# Antibody substitutions against an AsnC family protein

The starting design is an antibody Fv modelled against an AsnC family protein from Salipiger. All structures and binding effects here are computed, not measured, and may be mistaken.

Target: MTTCVFVQIRCTPGTTYKVAEDIALKEIHSELYSTSGEWDLLVKLYIPDDADIGHYINENLADVKHIERTLTTLTFKAF

Starting design: VH: EVQLLESGGGLVQPGGSLRLSCAASGFTFGANPMSWVRQAPGKGLEWVSAIIWFTGSSYYADSVKGRFTISRDNSKNTLYLQMNSLRAEDTAVYYCAKKDRGPKYWGQGTLVTVSS VL: DIQMTQSPSSLSASVGDRVTITCRASQSVRYYLNWYQQKPGKAPKLLIYAAKNLSSGVPSRFSGSGSGTDFTLTISSLQPEDFATYYCQQHYDPDNRTFGQGTKVEIK

In silico complex, binder last:
Amino acid sequence: MTTCVFVQIRCTPGTTYKVAEDIALKEIHSELYSTSGEWDLLVKLYIPDDADIGHYINENLADVKHIERTLTTLTFKAF
Amino acid sequence: EVQLLESGGGLVQPGGSLRLSCAASGFTFGANPMSWVRQAPGKGLEWVSAIIWFTGSSYYADSVKGRFTISRDNSKNTLYLQMNSLRAEDTAVYYCAKKDRGPKYWGQGTLVTVSS
Amino acid sequence: DIQMTQSPSSLSASVGDRVTITCRASQSVRYYLNWYQQKPGKAPKLLIYAAKNLSSGVPSRFSGSGSGTDFTLTISSLQPEDFATYYCQQHYDPDNRTFGQGTKVEIK
């Protein structure tokens, strides 16, 4: 079983496409978008239920340069 | 519907060159990473190369680094693999694939035979 | 290079059987592990991505488990159309995206 999670990412100015490339190479996301407003990228993930969600996200993003901050949103039910 | 069609395979001598083409339709060609995977006759799958469309960054297996070049022409919706300094061990069916969390959509393949 | 070893190399099973295929990495690939199905004369088809996530359009009888070095593909009730060769692939290293050698599943 897996849990659906959204991660919003703020990138250093001018680096959004490089950050997106580094995430795309991991091939773990369901969807990846560039976005307007205060966030630059939106990542949809399905995380295995036996994984620590925070650890899973940190491990996959720790080696990605140019990330200034992230916001992770857990989901509970899809309608 | 996503469709991928490889072409350009054939018989070539060792040390020779070929350029493979992959004609793509049914999606925005530049929106997703694309790759080449090969399969020697009667053998398993081997990843060859990938390209990230929005940066143009290219990645290669060690076995082909320096000899093969992946590229694309977005105006023709075509992915290319330029293969130089071909060796007998490059003999395989070559597939192009469109990634969507791994290579998900694949062409039918084009055979490359490298022999004297 | 990260080596991927599949077990068994081949198996025969009856329709309705539970089939388990394993894949072992020579070092941790975390969750960067895909499973593919290839039928004779056809291009491969993605079944599972990120070790456990079912690709869209893949029947729910397929499931993946594991992380790190040990991974399993399970078919809960084997169907006649599941006759194929199955491959795991790691992509932890972007320049070394190795496949396992394959597991051939034959229907008795």
């Amino acid at each position: 079983m897996t849990t659906c999670v959204f991660v919003q990412i703020r990138c250093t100015p001018g680096t959004t496409y490089k950050v997106a490339e580094d995430i795309a190479l991991k091939e773990i996301h369901s969807e990846l978008y560039s976005t307007s407003g205060e966030w630059d990228l939106l990542v949809k993930l399905y995380i295995p239920d036996d994984a620590d969600i925070g650890h899973y996200i940190n491990e996959n993003l720790a080696d990605v340069k140019h990330i200034e901050r992230t916001l992770t949103t857990l989901t509970f039910k899809a309608f | 519907e996503v469709q991928l069609l490889e072409s350009g395979g054939g018989l070539v001598q060792p040390g020779g060159s070929l350029r493979l083409s992959c004609a793509a339709s049914g999606f925005t060609f530049g929106a997703n990473p694309m790759s080449w995977v090969r399969q020697a006759p009667g053998k398993g799958l081997e990843w060859v190369s990938a390209i990230i469309w929005f940066t143009g960054s290219s990645y290669y297996a060690d076995s082909v680094k320096g000899r093969f070049t992946i590229s694309r022409d977005n105006s023709k919706n075509t992915l290319y693999l330029q293969m130089n300094s071909l060796r007998a061990e490059d003999t395989a069916v070559y597939y192009c694939a469109k990634k969507d969390r791994g290579p998900k959509y694949w062409g039918q393949g084009t055979l490359v035979t490298v022999s004297s | 290079d990260i080596q991927m070893t599949q077990s068994p190399s081949s198996l025969s099973a009856s329709v309705g059987d539970r089939v388990t295929i394993t894949c072992r990495a020579s070092q941790s690939v975390r969750y960067y592990l895909n499973w593919y199905q290839q039928k004779p004369g056809k291009a491969p088809k993605l079944l599972i991505y990120a070790a456990k996530n079912l690709s869209s359009g893949v029947p729910s009888r397929f499931s993946g488990s594991g992380s790190g070095t040990d991974f399993t593909l399970t078919i809960s009730s084997l169907q006649p159309e599941d006759f194929a060769t199955y491959y795991c692939q790691q992509h932890y290293d972007p320049d070394n995206r190795t496949f396992g050698q394959g597991t051939k599943v034959e229907i008795k």

Numbering is sequential along each chain. Heavy-chain CDR-H2 lies along the target helix bearing Y17, E21 and L25. Heavy-chain K99 and light-chain R97 form salt bridges with target loop residue E27, while light-chain Y32 rests against target K26, I28 and N60.

## Mutant 1

Problem: What do heavy-chain S57T and light-chain H91L do?

Solution: They are computed to be highly favorable, and this mutant becomes the parent sequence. Threonine keeps the hydrogen bond to target E21 and adds packing, plausibly through its extra methyl. Leucine gives up a backbone hydrogen bond to target K26 but still touches K26 and E27. Either substitution could explain the gain.

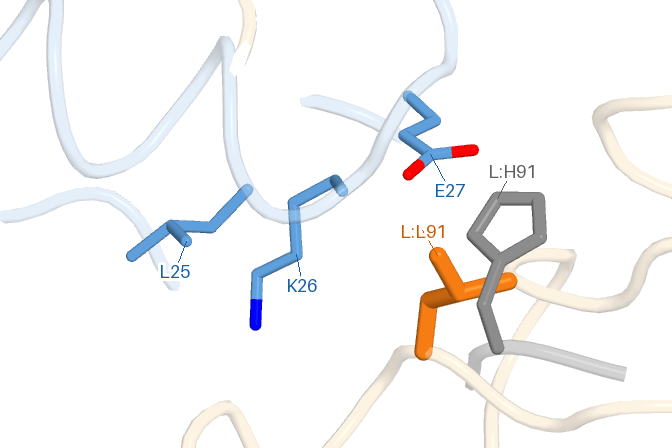
Light-chain H91L near target L25, K26 and E27, with the old side chain gray, the new orange and the target blue. Throughout, dashed lines are the polar contacts of just the one model drawn; a bond that most other predictions lack is treated as absent in the text.

## Mutant 2

Problem: How does heavy-chain Y59E fare with light-chain Y31W/Y49H/K52T?

Solution: The mutant is predicted to bind far more weakly. Heavy-chain position 59 loses target E21 and L25, perhaps because the glutamates repel. The antibody repositions, moving light-chain position 31 from target Y56 and E59 to E21 and L25.

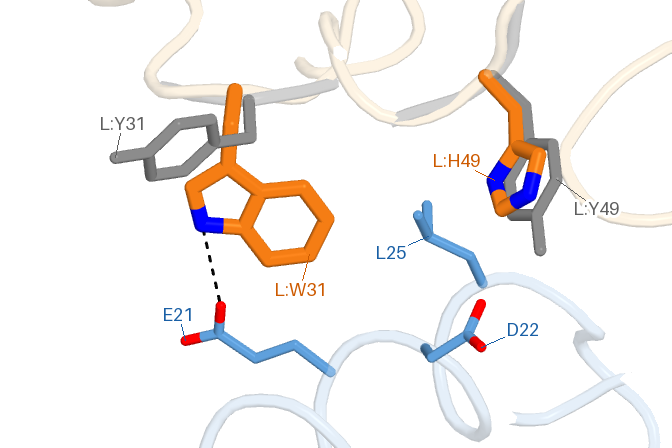
Light-chain Y31W/Y49H near target E21, D22 and L25, with the parent overlaid on the mutant's pose.

## Mutant 3

Problem: What follows from heavy-chain N32W/I52R/K99N and light-chain Y92D?

Solution: The set is predicted to be severely damaging. In an altered pose, heavy-chain position 52 leaves the target helix to pair with E27. The shorter heavy-chain N99 loses lysine's hydrogen bonds to the target backbone at E27 and H29.

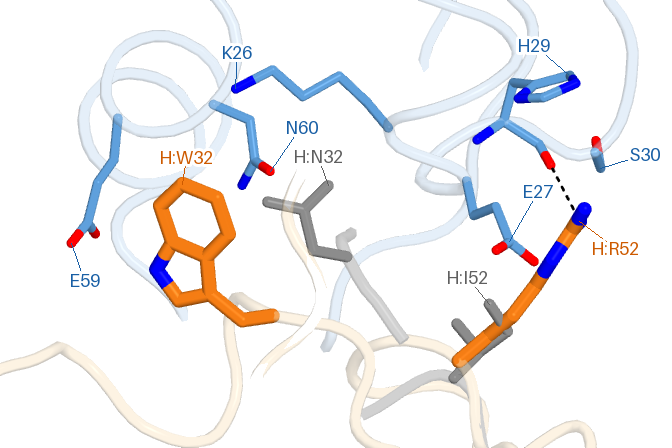
Heavy-chain N32W/I52R near target E27, H29, E59 and N60, with the parent overlaid on the mutant's pose.

## Mutant 4

Problem: What about heavy-chain K99R with light-chain R30Y/Y31L/N53T?

Solution: This mutant is predicted to bind more tightly and becomes the parent sequence. Heavy-chain R99 and light-chain L31 retain their predecessors' contacts. Light-chain Y30 stays against target A62 and D63 without arginine's salt bridges, suggesting those are dispensable. Light-chain T53 keeps hydrogen bonds to target Y46 and Y56, shifting its packing from P48 to Y46.

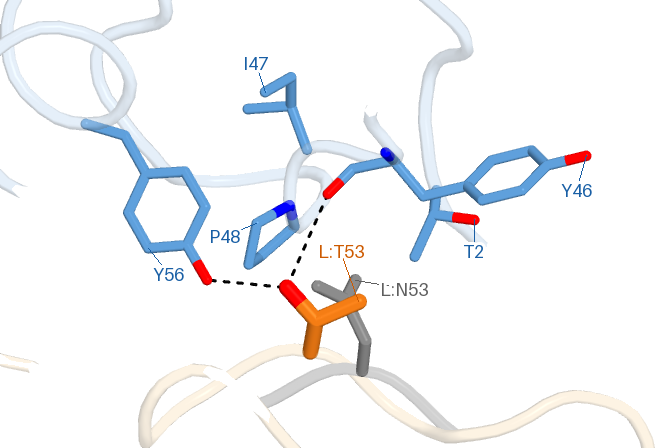
Light-chain N53T near target Y46, P48 and Y56.

## Mutant 5

Problem: How do heavy-chain T57D and light-chain Y32K/Y49S/R97G affect binding?

Solution: They are computed to be very unfavorable. No reliable pose emerges, so explanations are tentative. Glycine cannot replace arginine's salt bridge to target E27, and two aromatic rings that covered target I28 are gone.

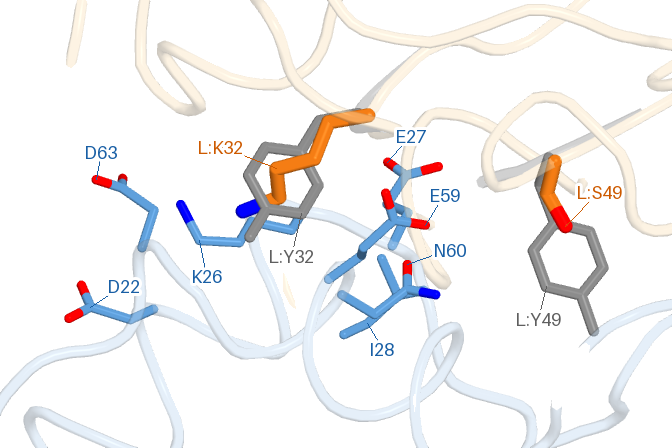
Light-chain Y32K/Y49S overlaid on the parent's pose, near target K26, I28 and N60.

## Mutant 6

Problem: What happens with heavy-chain T55S and light-chain R97H?

Solution: The pair is predicted to be highly damaging, leaving the pose uncertain. Histidine, shorter and mostly neutral, probably cannot reproduce arginine's bonds to target E27 and the L25 backbone. Serine may also offer target Y17 less packing.

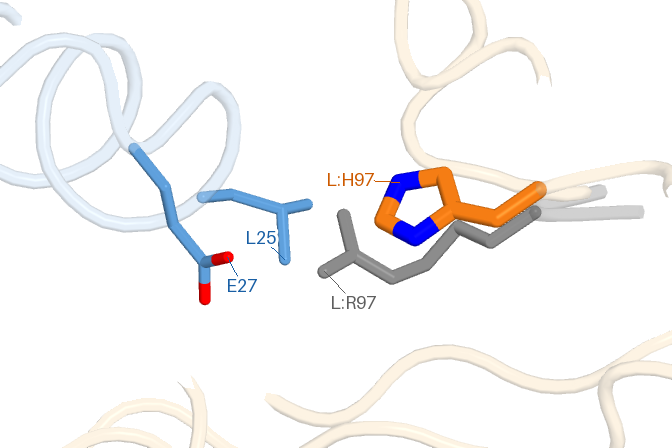
Light-chain R97H near target L25 and E27.

## Mutant 7

Problem: What results from heavy-chain P33W/T55V/R101T and light-chain Y32F?

Solution: The mutant is predicted to bind much more weakly. Phenylalanine preserves most of tyrosine's packing but, lacking the hydroxyl, loses hydrogen bonds to the target backbone at N60 and D63. Heavy-chain R101T also removes a salt bridge to target E31.

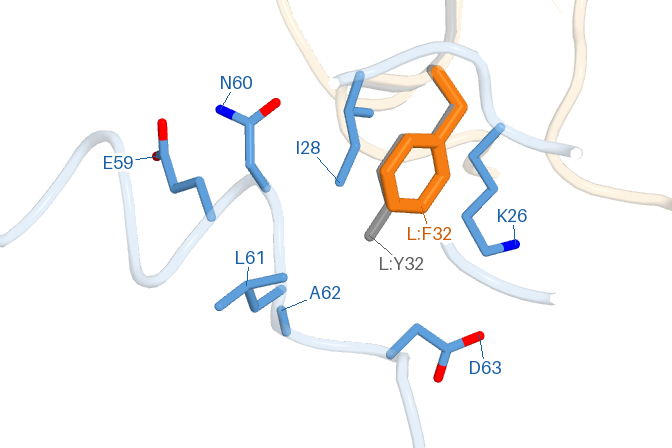
Light-chain Y32F near target K26, I28, N60 and D63.

## Mutant 8

Problem: How does heavy-chain R101K/K104L combine with light-chain Y30G/Y49W?

Solution: The combination is computed to be unfavorable. Tryptophan adds a backbone hydrogen bond to target I28 and contact with Y46. Losses apparently outweigh this: heavy-chain salt bridges to target E31 and E27 disappear, and glycine abandons target A62 and D63.

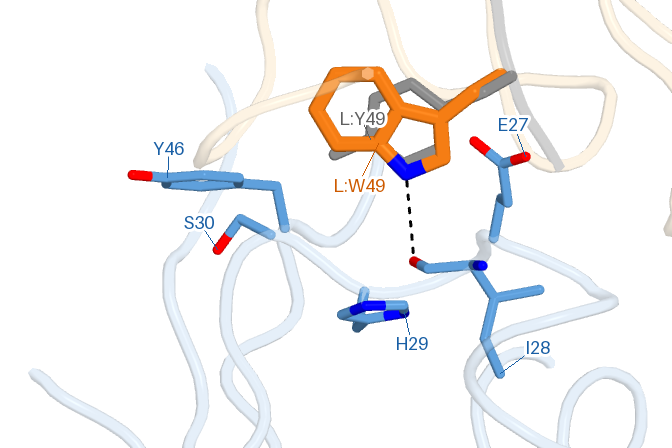
Light-chain Y49W near target I28 and Y46.

## Mutant 9

Problem: What is the effect of heavy-chain T55N with light-chain Y30F?

Solution: They are predicted to be severely damaging. In the parent sequence, the threonine touches target Y17 and the tyrosine touches target A62 and D63. The mutant has no dependable pose, so contacts cannot explain the large effect.

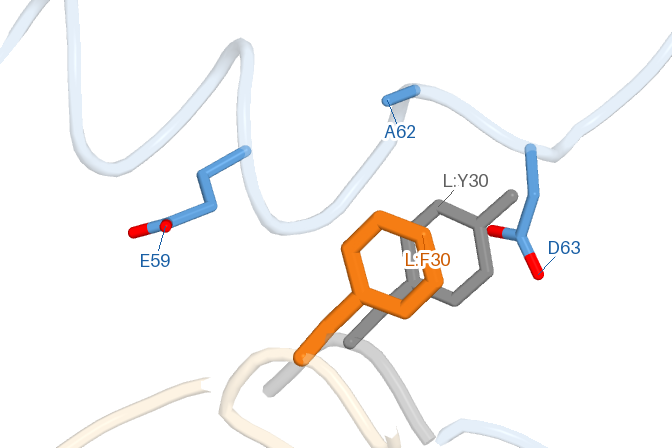
Light-chain Y30F near target E59, A62 and D63.

## Mutant 10

Problem: How does heavy-chain F29I/A31F/N32Y/R99I compare with the parent sequence?

Solution: It is computed to be strongly unfavorable. Heavy-chain I99 still touches target E27, but its hydrocarbon side chain cannot hydrogen-bond to the loop backbone. Heavy-chain I29 loses the target strand at E31 to Y33, and heavy-chain Y32 loses the hydrogen bond to target H29.

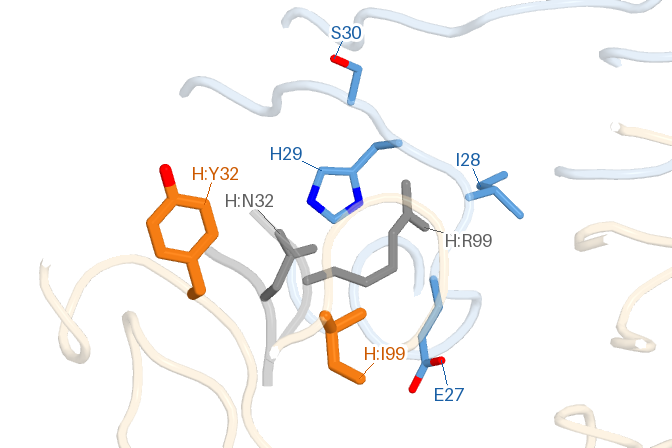
Heavy-chain N32Y/R99I near target E27, H29 and S30.

## Mutant 11

Problem: What does heavy-chain Y59S/R99N do?

Solution: This mutant is predicted to bind far more weakly. The pose changes, and neither shorter side chain holds the target. Losing tyrosine's grip on target E21 and L25 together with arginine's on E27 and H29 plausibly removes two anchors.

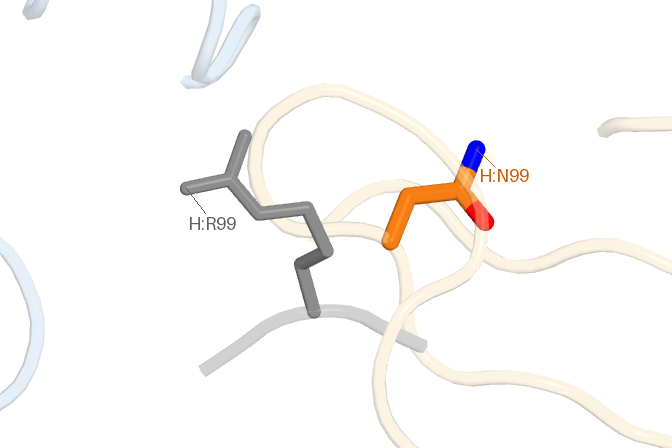
Heavy-chain R99N, with the parent overlaid on the mutant's pose.

## Mutant 12

Problem: What comes of heavy-chain P33A/R101N with light-chain K52L/Y92L?

Solution: The set is predicted to be advantageous and enters the parent sequence. Asparagine trades a salt bridge with target E31 for a hydrogen bond to the L32 backbone, while heavy-chain G102 gains a backbone bond to target S30. Closer pairing with this strand may help. The leucines preserve packing, light-chain L52 against target P48 and Y56, and light-chain L92 against target D63.

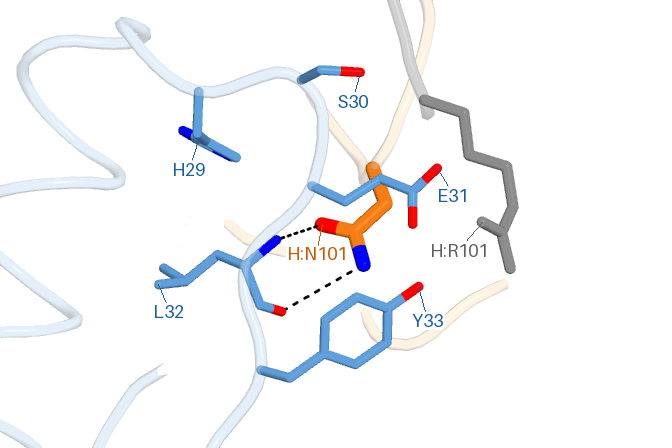
Heavy-chain R101N near target S30, E31 and L32.

## Mutant 13

Problem: How do heavy-chain Y59F/K104P and light-chain L52I/L91F fare?

Solution: They are computed to be very unfavorable. Both light-chain positions keep their partners. Likelier causes are the missing heavy-chain tyrosine hydroxyl, which bonded to target E21, and proline, which removes a salt bridge to target E27.

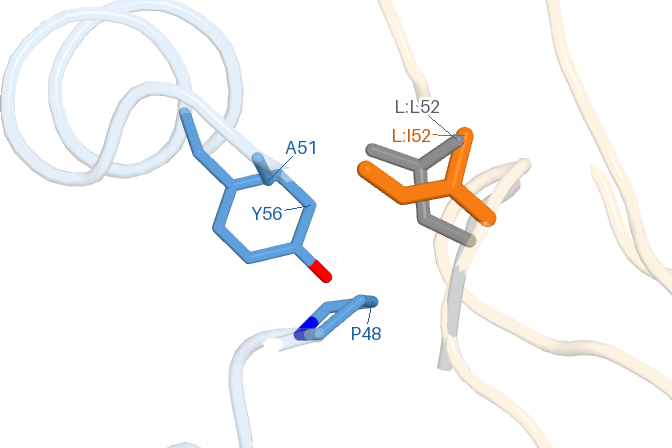
Light-chain L52I near target P48, A51 and Y56.

## Mutant 14

Problem: What about heavy-chain R99S with light-chain T53M?

Solution: The mutant is predicted to bind more weakly. Methionine touches more target residues but forfeits hydrogen bonds to Y46 and Y56, while serine loses those to target E27 and H29. Broader packing apparently does not compensate.

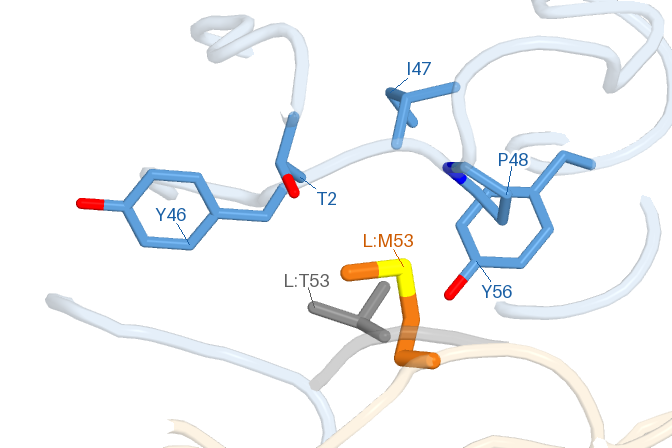
Light-chain T53M near target Y46, I47, P48 and Y56.

## Mutant 15

Problem: What follows from heavy-chain G30I/I52V?

Solution: The pair is predicted to be tolerated, with essentially no change, and the parent sequence stays. Heavy-chain position 30 makes no lasting contact either way, and the smaller valine still reaches target E21 and L25.

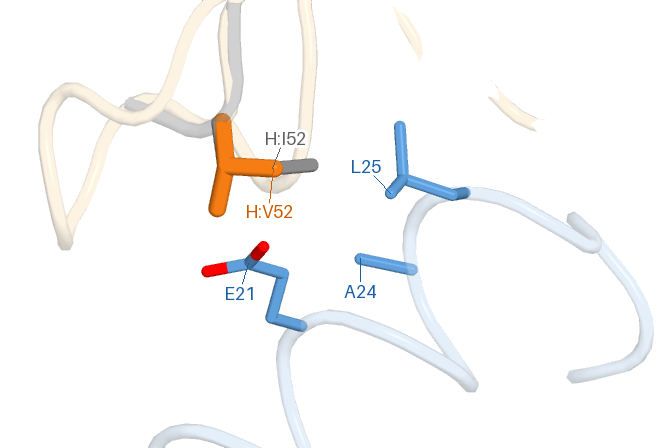
Heavy-chain I52V near target E21, A24 and L25.

## Mutant 16

Problem: How does heavy-chain I52V/T57S/R99W fare with light-chain L92Y?

Solution: The combination is computed to be unfavorable. Tryptophan lies across target E27 to H29 without arginine's backbone hydrogen bonds, and serine loses packing against target E21. Tyrosine's added hydrogen bonds to target K26 and D63 seem insufficient to offset this.

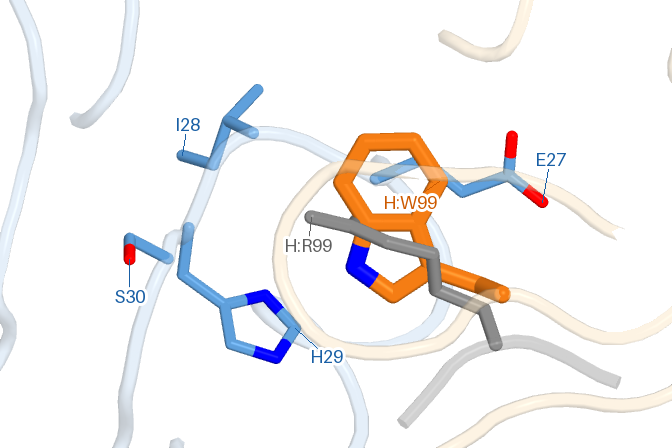
Heavy-chain R99W near target E27, I28 and H29.

## Mutant 17

Problem: What do heavy-chain Y59L/D100E and light-chain Y30L/Y49L do?

Solution: They are predicted to be highly damaging. Heavy-chain L59 keeps target L25 but cannot hydrogen-bond to E21. Light-chain L30 loses target E59 and A62, and light-chain L49 shifts from target I28 to H29. Leucine may lack the reach and polarity these tyrosines supply.

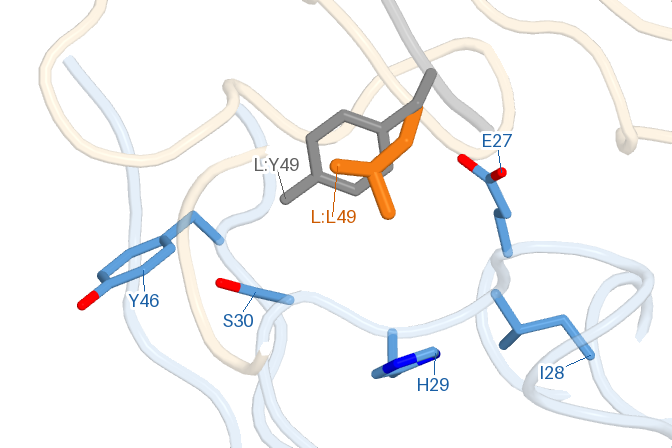
Light-chain Y49L near target I28 and H29.

## What the predictions favor

The best design combines the substitutions of mutants 1, 4 and 12. It has a confidently modelled interface and is predicted to bind far more tightly than the start.

Final design: VH: EVQLLESGGGLVQPGGSLRLSCAASGFTFGANAMSWVRQAPGKGLEWVSAIIWFTGTSYYADSVKGRFTISRDNSKNTLYLQMNSLRAEDTAVYYCAKRDNGPKYWGQGTLVTVSS VL: DIQMTQSPSSLSASVGDRVTITCRASQSVYLYLNWYQQKPGKAPKLLIYAALTLSSGVPSRFSGSGSGTDFTLTISSLQPEDFATYYCQQLLDPDNRTFGQGTKVEIK

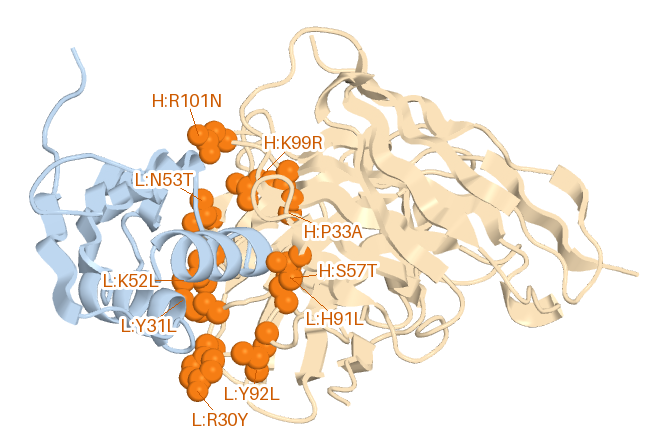
The final complex, with the target pale blue, the binder pale orange and substituted side chains as orange spheres.

No substitution is tested alone, so individual preferences are inferences. Around target E27, the predictions favor long, positive hydrogen-bond donors: light-chain R97 and heavy-chain K104 for salt bridges, and heavy-chain R99 for the loop backbone. They also favor tyrosines that both pack and hydrogen-bond, with heavy-chain Y59 at target E21 and L25, and light-chain Y32 between target I28 and D63.

Compact polar residues suit heavy-chain positions 57 and 101 and light-chain position 53, facing target E21, L32 and Y46 respectively. Aliphatic packing suits heavy-chain position 52 and light-chain positions 31, 52, 91 and 92. The predictions argue against removing positive charge near target E27, dropping those tyrosine hydroxyls, or trading hydrogen bonds to the target's loop and strand backbone for bulk alone.